Client: The target is a DUF982 domain-containing protein from Rhizobium: MTIFEKPIQPRDFRCLSLAVMSWYRHFGIKVGEHDSQILCSAAIQLFNDGTTDVEALTAGLLEMFPAPDLLKINAPTSQSIH

The starting binder is a nanobody: EVQLLESGGGEVQPGGSLRLSCAASGFTSRPLFMSWYRQAPGKQREWVSTILLSGETYYAESVKGRFTISRDNAKNTLYLQMSSLRAEDTAVYYCAALALVYDPDDPDDSEVKDYWGQGTLVTVKP

Co-folded model of the target and the binder:
């Protein structure tokens, strides 16, 4: 196993929050609970995979969700490229 | 206005249990993280536990296995169930929230904002 889960520290919650906020600022859209929940879960996944810097977390979120529409999933598991 | 109101503090014997509550009001959307902190007399404020919107929970090593954080989304209330209490758990316990505050019509506002309650005292008798 080459990936470690890191213990989250209090300052990490602020870093995760700043990364999620940076995603909203990038698209200029209003904060929403549903969107924030998805973004926060993704940011934690990136953190657990070793990405702990605010700028790197933000970049990772933009790669995973490069458009706001991707947070509003209508096709839950059907992917055209499976 | 945003308010965090703690309750449930009091005196308890060693080994006893206590449940703290924190009623949250005034948020336009629920905070991304809600936390408990504590401050014993003459000491720095210490992180205790955090719960996410997703329901994931995190604990300081000193309280793991003894304390359980939870929330009731319908009531906007945060809880801390404390058990196996020790004298070193004596402190003022604070409810805290980290919320995202962004409005595209006013982008110069604070992006990530901390909110704090006034605290509730827990005394574990020696």
């Amino acid at each position: 196993m080459t990936i470690f889960e890191k213990p989250i520290q209090p300052r990490d919650f602020r870093c995760l929050s700043l990364a999620v906020m940076s995603w909203y600022r990038h698209f200029g859209i209003k904060v929403g609970e549903h969107d924030s929940q998805i973004l926060c879960s993704a940011a934690i996944q990136l953190f657990n995979d070793g990405t702990t810097d605010v700028e790197a977390l933000t970049a990772g979120l933009l790669e995973m969700f490069p458009a706001p529409d991707l947070l509003k999933i209508n096709a839950p598991t059907s992917q055209s490229i499976h | 206005e945003v308010q965090l109101l703690e309750s449930g503090g009091g005196e308890v014997q060693p080994g006893g249990s206590l449940r703290l509550s924190c009623a949250a009001s005034g948020f336009t959307s629920r905070p991304l993280f809600m936390s408990w902190y504590r401050q014993a007399p003459g000491k720095q404020r210490e992180w205790v536990s955090t719960i996410l919107l997703s329901g994931e929970t995190y604990y300081a090593e000193s309280v793991k296995g003894r304390f359980t954080i939870s929330r009731d989304n319908a009531k906007n209330t945060l809880y801390l169930q404390m058990s196996s209490l020790r004298a070193e758990d004596t402190a003022v316990y604070y409810c805290a929230a980290l919320a995202l505050v962004y409005d595209p019509d006013d982008p110069d506002d604070s992006e990530v904002k901390d909110y704090w309650g006034q605290g509730t005292l827990v005394t574990v008798k020696p």

Where does it sit?

Consultant: On a mostly helical surface. CDR1 and CDR2 cover the target's F13, C40 and I44, while CDR3 reaches across its R14, M21 and Y24 to the loop around V31. Numbering is sequential along each chain, not an antibody scheme. Every structure and outcome here is computed, with nothing measured. Each design mutates the best one so far, called the template.

Client: Take F33L/Y58H. Binder F33 touches target F13, L16 and C40, and Y58 touches target I8 and F13. This design and the template bind about equally: true or false?

Consultant: False; it is predicted to bind worse. The pose shifts, L33 trades target L16 for I44, and H58 meets target I44 and N48. Binder R30 loses its salt bridge to target E33. Shrinking both aromatics probably loosens the fit around target F13.

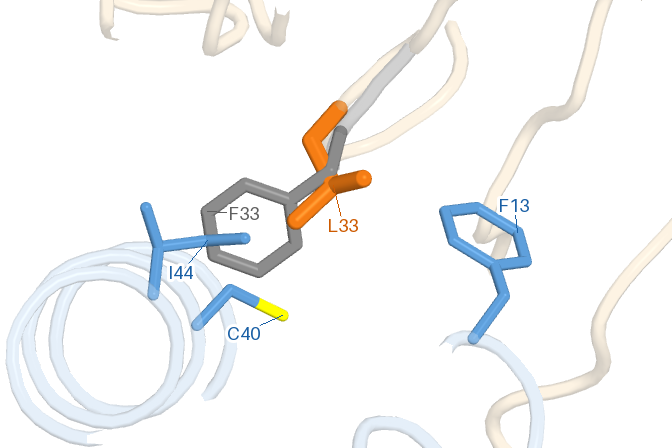
F33L near target F13, C40 and I44, with the old binder laid onto the new pose, the old side chain gray, the new orange and target residues blue. Each close-up shows one of several predicted models, with close polar atoms joined by dashes; only those that persist from model to model count as bonds in the text.

Client: In CDR3, L100 lies against target S17, V20, M21, Y24 and V31, and Y102 against target M21, R25, G28, I29 and V31. How does L100K/Y102W rank against the template?

Consultant: The template is predicted to be far stronger. No reliable pose emerges, so the new contacts are unknown. Burying lysine's charge in a greasy patch may be costly, as may tryptophan's bulk.

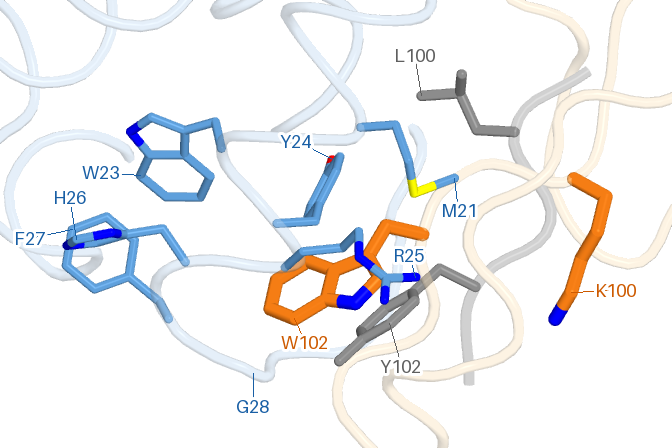
L100K/Y102W laid onto the earlier pose, near target M21, Y24 and R25.

Client: At those same positions, what is your best estimate for L100I/Y102M?

Consultant: It preserves binding, by this estimate. I100 keeps all of leucine's partners except target S17, while M102 keeps only target V31. Hydrophobic replacements seem tolerable here, but the template stays.

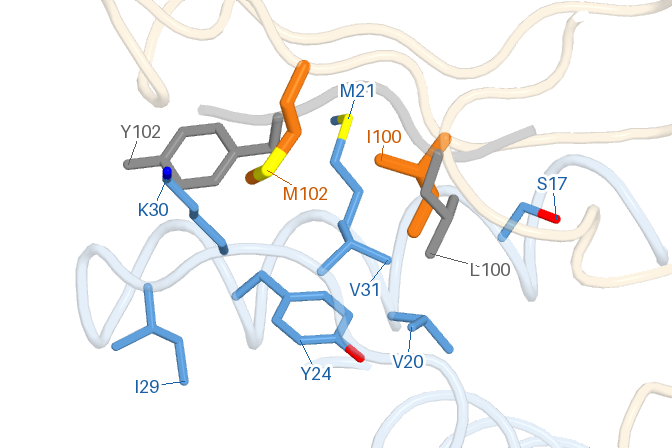
L100I/Y102M beside target V20, M21, Y24 and V31.

Client: D114 in CDR3 forms a salt bridge with target R14. Is D114E likely to strengthen binding?

Consultant: No, it is predicted to be neutral. The longer glutamate keeps the charge but finds no lasting partner, which suggests this bridge contributes little.

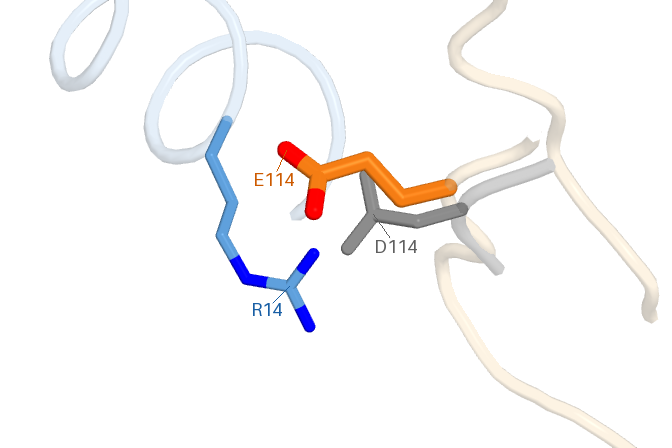
D114E beside target R14.

Client: I only have budget for improvements. E111 in CDR3 just grazes target M21 and R25. Does E111D qualify?

Consultant: It doesn't; predicted binding is flat. D111 brushes target R14 and M21, and shortening such a peripheral acid probably changes little.

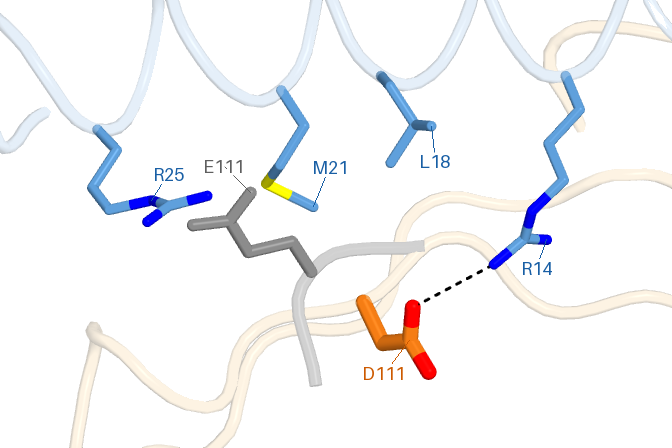
E111D near target R14, M21 and R25.

Client: In CDR2, L53 rests on target Q37, and Y58 on target I8 and F13. Does L53I/Y58N strengthen the binder's hold?

Consultant: Yes, predicted binding strengthens, and this becomes the template. I53 contacts target E33, S36, Q37 and C40, with a backbone hydrogen bond to Q37. N58 hydrogen-bonds to target T2 and touches its F4. Isoleucine's branching may fit the helix better, though either mutation could be responsible.

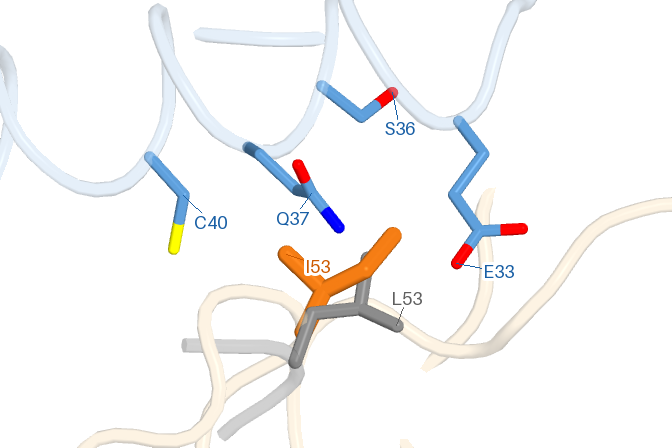
L53I beside target E33, S36, Q37 and C40.

Client: S35 in CDR1 has no stable contact, and L98 in CDR3 touches target F13 and R14. True or false: S35I/L98Q binds about as well as the template?

Consultant: True, as modelled, so neither mutation is kept. I35 reaches target F13, while Q98 touches that ring and hydrogen-bonds to target S17 and the backbone of R14. The new bonds may only repay the cost of taking an amide out of water.

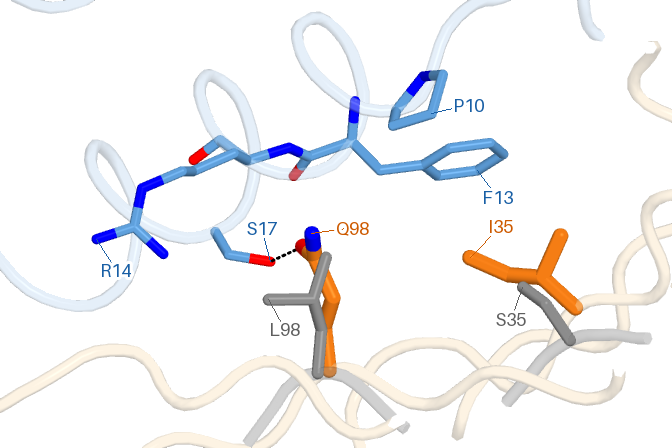
S35I/L98Q near target F13, R14 and S17.

Client: Binder I53 spans target E33, S36, Q37 and C40, and L98 still meets target F13 and R14. Which is stronger, I53L/L98Q or the template?

Consultant: The template, by prediction. L53 loses target C40 and the backbone bond to Q37, while Q98 touches target F13 and R14 without hydrogen bonds. Poorer helix packing or an unsatisfied amide could explain it.

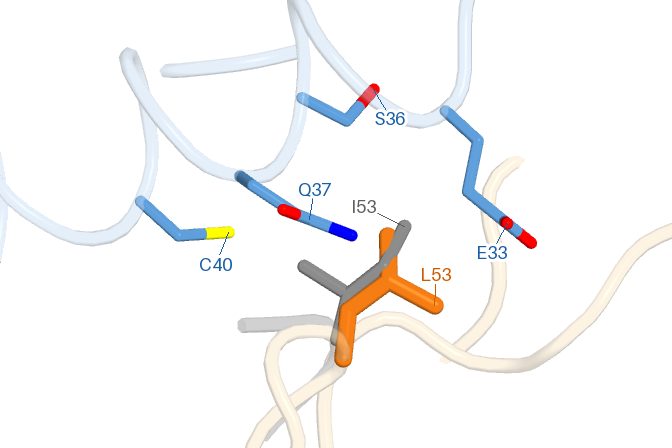
I53L beside target E33, S36, Q37 and C40.

Client: Binder N58 hydrogen-bonds to target T2 and touches its F4. Would you estimate that N58M strengthens, weakens or preserves binding?

Consultant: Strengthens, by this estimate, and it joins the template. M58 leaves the target's N-terminus for I44. Binder F33 also gains target I44, and binder W47 gains target I8. A flexible, nonpolar side chain probably helps close up this hydrophobic patch.

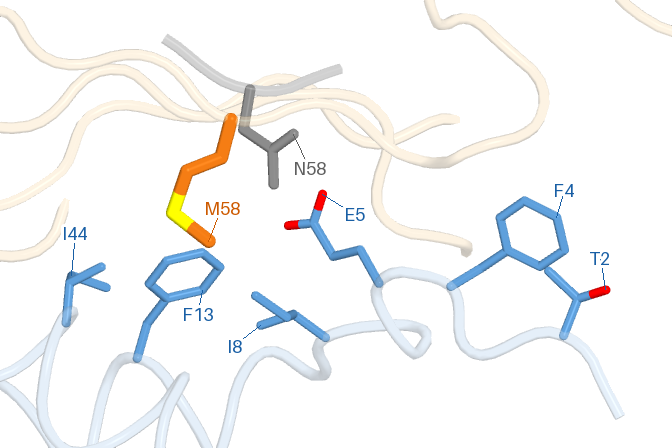
N58M among target T2, F4, I8 and I44.

Client: Binder L100 now touches target M21, Y24 and V31. Binder V112 contacts target R14, S17, L18 and M21, with a backbone hydrogen bond to R14. Is L100W/V112Q likely to help?

Consultant: No, it is expected to weaken binding. Both new residues hydrogen-bond to target S17, and W100 adds target V20, but Q112 loses target M21. Binder L32 and M58 also lose target C40 and I44, respectively. The larger side chains may unsettle packing elsewhere.

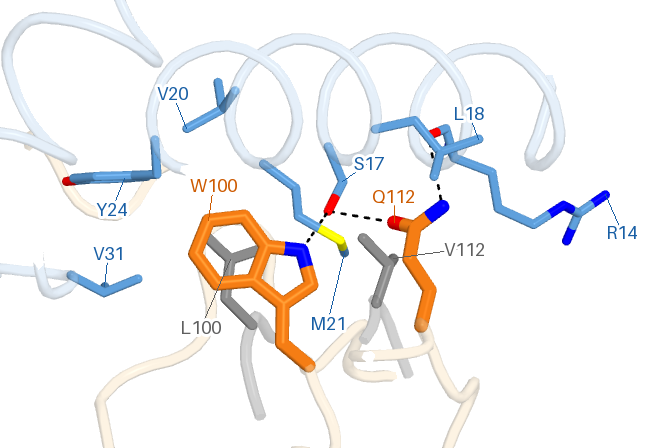
L100W/V112Q near target R14, S17, M21 and Y24.

Client: Binder E111 skims target M21 and R25, and D114 pairs with target R14. Does E111W/D114Y earn a place in my budget?

Consultant: It doesn't; predicted binding falls sharply. There is no dependable pose to explain why. Two bulky aromatics replacing acids might disturb CDR3's shape or its attraction to the target's arginines.

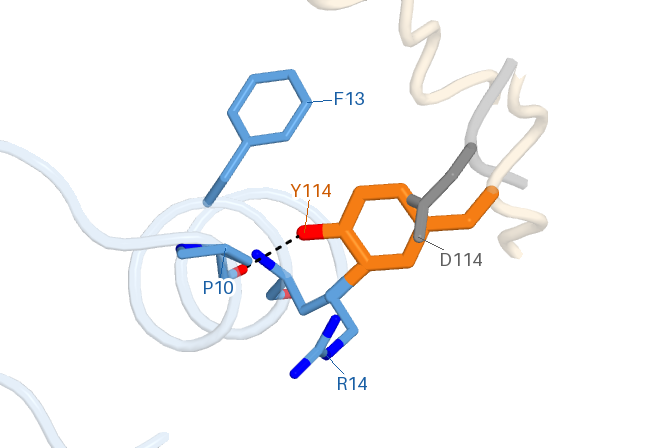
D114Y near target P10, F13 and R14.

Client: Binder F33 sits among target F13, L16, C40 and I44, and the backbone of binder S110 hydrogen-bonds to target R25. Does F33M/S110W tighten the hold?

Consultant: No, computed binding gets much weaker. W110 keeps the backbone bond and adds target V31, but M33 retains only target F13. Methionine may fail to fill the ring's space, although tryptophan could share the blame.

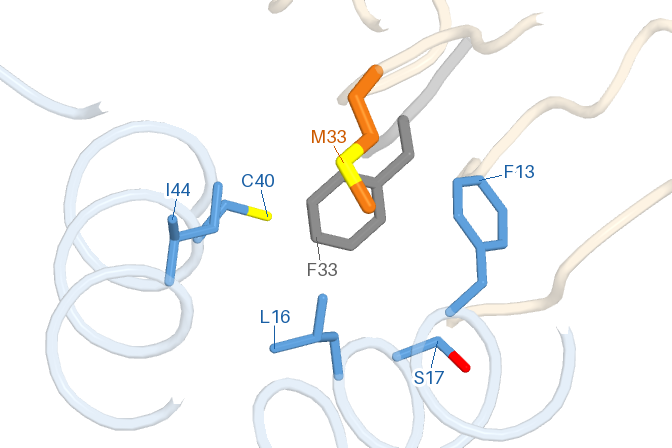
F33M among target F13, L16, C40 and I44.

Client: Consider F33L alone, replacing that same ring. It binds about as well as the template: true or false?

Consultant: False; it is predicted to bind far worse. L33 touches only target F13, and the binder adopts a different pose. Hydrophobicity alone appears insufficient, with the broad, flat ring probably helping to seat the binder.

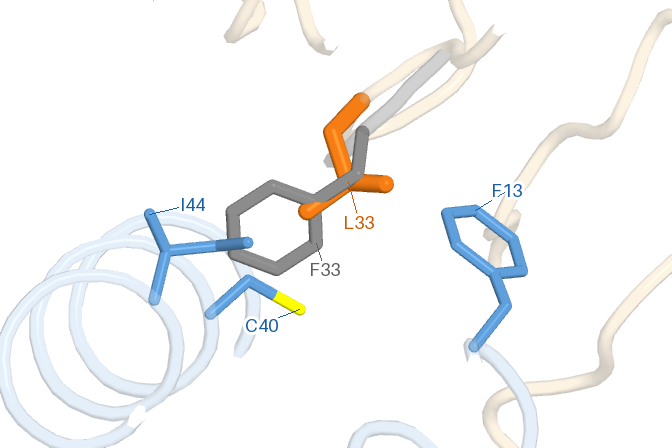
F33L near target F13, C40 and I44, with the old binder laid onto the new pose.

Client: Binder L100 leans on target M21, Y24 and V31. How would you rank L100T against the template?

Consultant: The template is predicted to bind more strongly. T100 keeps only target M21, and binder Y102 loses a hydrogen bond to the backbone of target I29. Threonine is probably too short and polar for this patch.

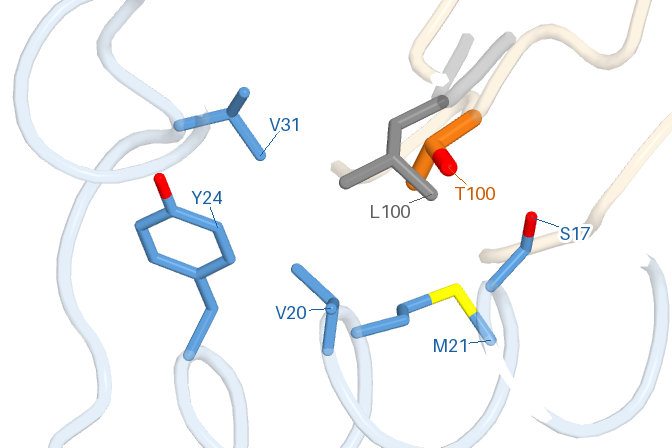
L100T beside target M21, Y24 and V31.

Client: What is your estimate for F33Q, replacing the ring that meets target F13, L16, C40 and I44?

Consultant: It greatly weakens binding, by this estimate. The pose shifts, and Q33 gives up that packing for a hydrogen bond to target S17. A polar amide seems a poor match for the nonpolar pocket.

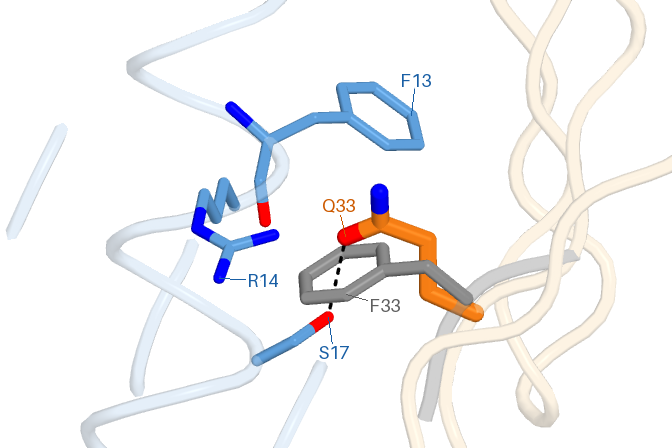
F33Q near target F13, R14 and S17, with the old binder laid onto the new pose.

Client: In CDR3, L98 now touches just target F13, and K113 has no regular partner. Is L98Q/K113P likely to strengthen binding?

Consultant: Yes, the prediction favors it, and both enter the template. Q98 lies against target F13, R14 and S17, and binder P104 gains target G28 and I29. P113 has no lasting contact either, but may stiffen the loop in a useful shape. Earlier designs with L98Q show no gain, so context seems to matter, but neither mutation is isolated.

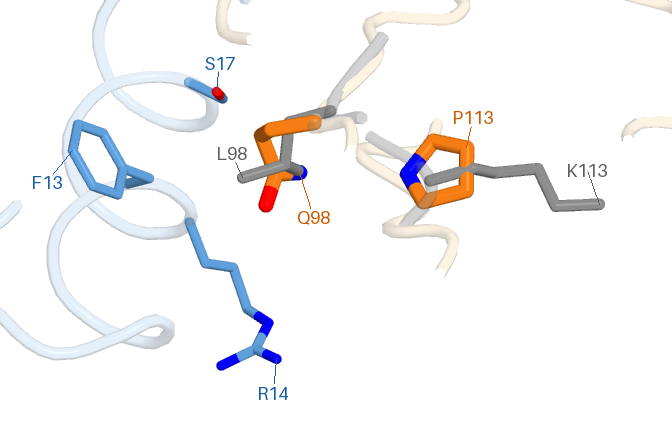
L98Q/K113P near target F13, R14 and S17.

Client: In this template, L100 touches target M21 and Y24, and Y102 touches target Y24, R25 and V31. Does L100Q/Y102G qualify for my budget?

Consultant: It doesn't; predicted binding drops steeply. Q100 keeps only target M21, and G102 has no steady partner. The pair removes much of CDR3's nonpolar surface, and glycine may also loosen the loop.

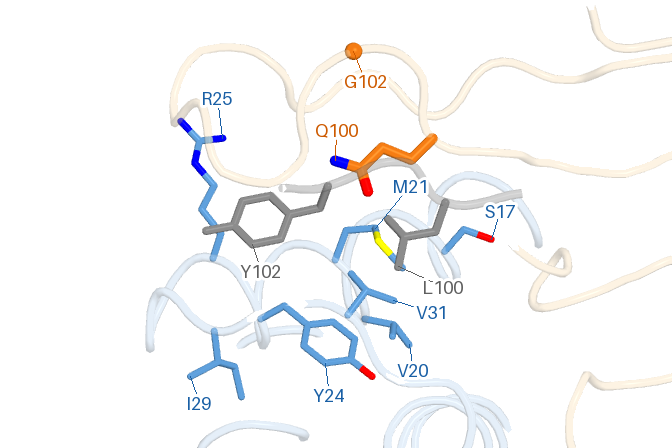
L100Q/Y102G near target M21, Y24, R25 and V31.

Client: Binder Y102 has those same contacts, and V112 nestles against target S17, L18 and M21. Does Y102R/V112F strengthen the grip?

Consultant: No, modelled binding gets far weaker. R102 loses stable contact, F112 moves to target F13 and R14, and in the shifted pose binder F33 leaves target L16 and C40. Arginine may be repelled by target R25, or phenylalanine may be too large for valine's space.

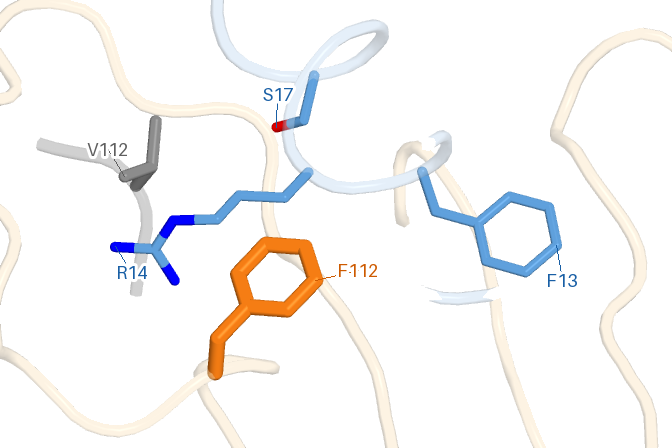
V112F near target F13, R14 and S17, with the old binder laid onto the new pose.

Client: Binder F33 contacts target F13, L16, C40 and I44, while V101 in CDR3 hardly reaches target M21. True or false: F33Y/V101I and the template bind about equally?

Consultant: False; it is predicted to bind far worse. Y33 keeps those partners and adds a hydrogen bond to the backbone of target C40, while I101 still only grazes target M21. The contacts don't explain the loss. Burying the hydroxyl may be costly, but V101I cannot be excluded.

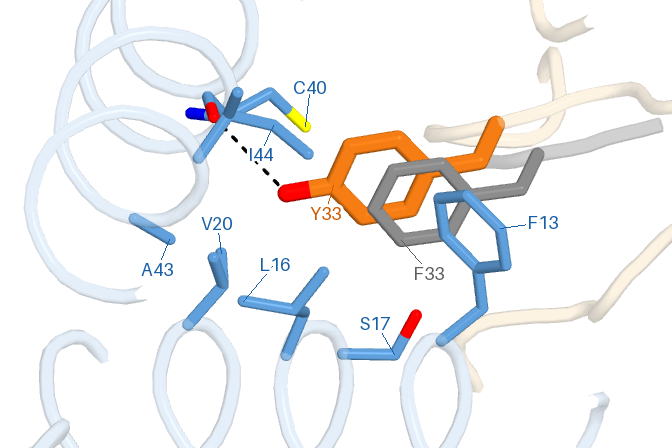
F33Y among target F13, L16, C40 and I44.

Client: Which design comes out best overall?

Consultant: The one carrying L53I/Y58M/L98Q/K113P, predicted to bind far better than the start, with a confidently modelled interface. Its sequence is: EVQLLESGGGEVQPGGSLRLSCAASGFTSRPLFMSWYRQAPGKQREWVSTILISGETMYAESVKGRFTISRDNAKNTLYLQMSSLRAEDTAVYYCAAQALVYDPDDPDDSEVPDYWGQGTLVTVKP

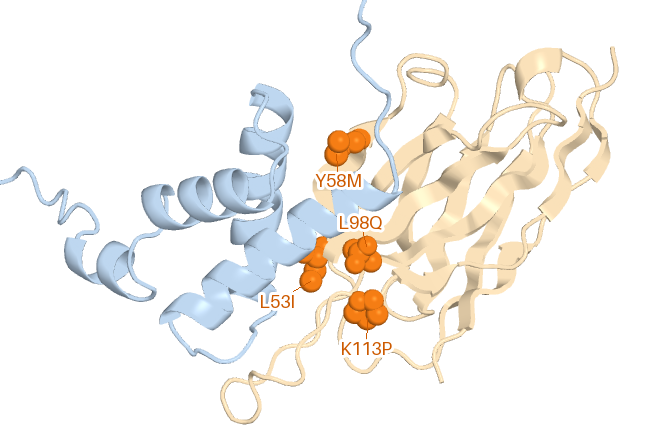
The whole final complex, with the target pale blue, the binder pale orange and side chains that differ from the start as orange spheres.

Client: What does this target want from a binder?

Consultant: The predictions favor close nonpolar packing on two patches. The first, target F13, L16, C40 and I44, wants phenylalanine at binder position 33, supported by binder W47 and L52. Beside it, methionine does better than asparagine at 58, and isoleucine at 53 appears to suit the helix around target Q37, though that evidence comes from paired mutations.

The second patch, target M21, Y24 and V31, favors a medium-sized aliphatic residue at binder 100 and tyrosine at 102, with the isoleucine and methionine pair also tolerated. A compact valine at 112 fits against target L18 and M21. Binder Q98 and P113 are favored together, while swapping one acid for the other at 111 or 114 makes little difference.

The predictions argue against replacing binder F33, against polar or charged residues at 100, and, from paired mutations only, against glycine or arginine at 102 and new bulky aromatics in CDR3. Above all, they disfavor giving up well-fitted hydrophobic packing for an extra hydrogen bond.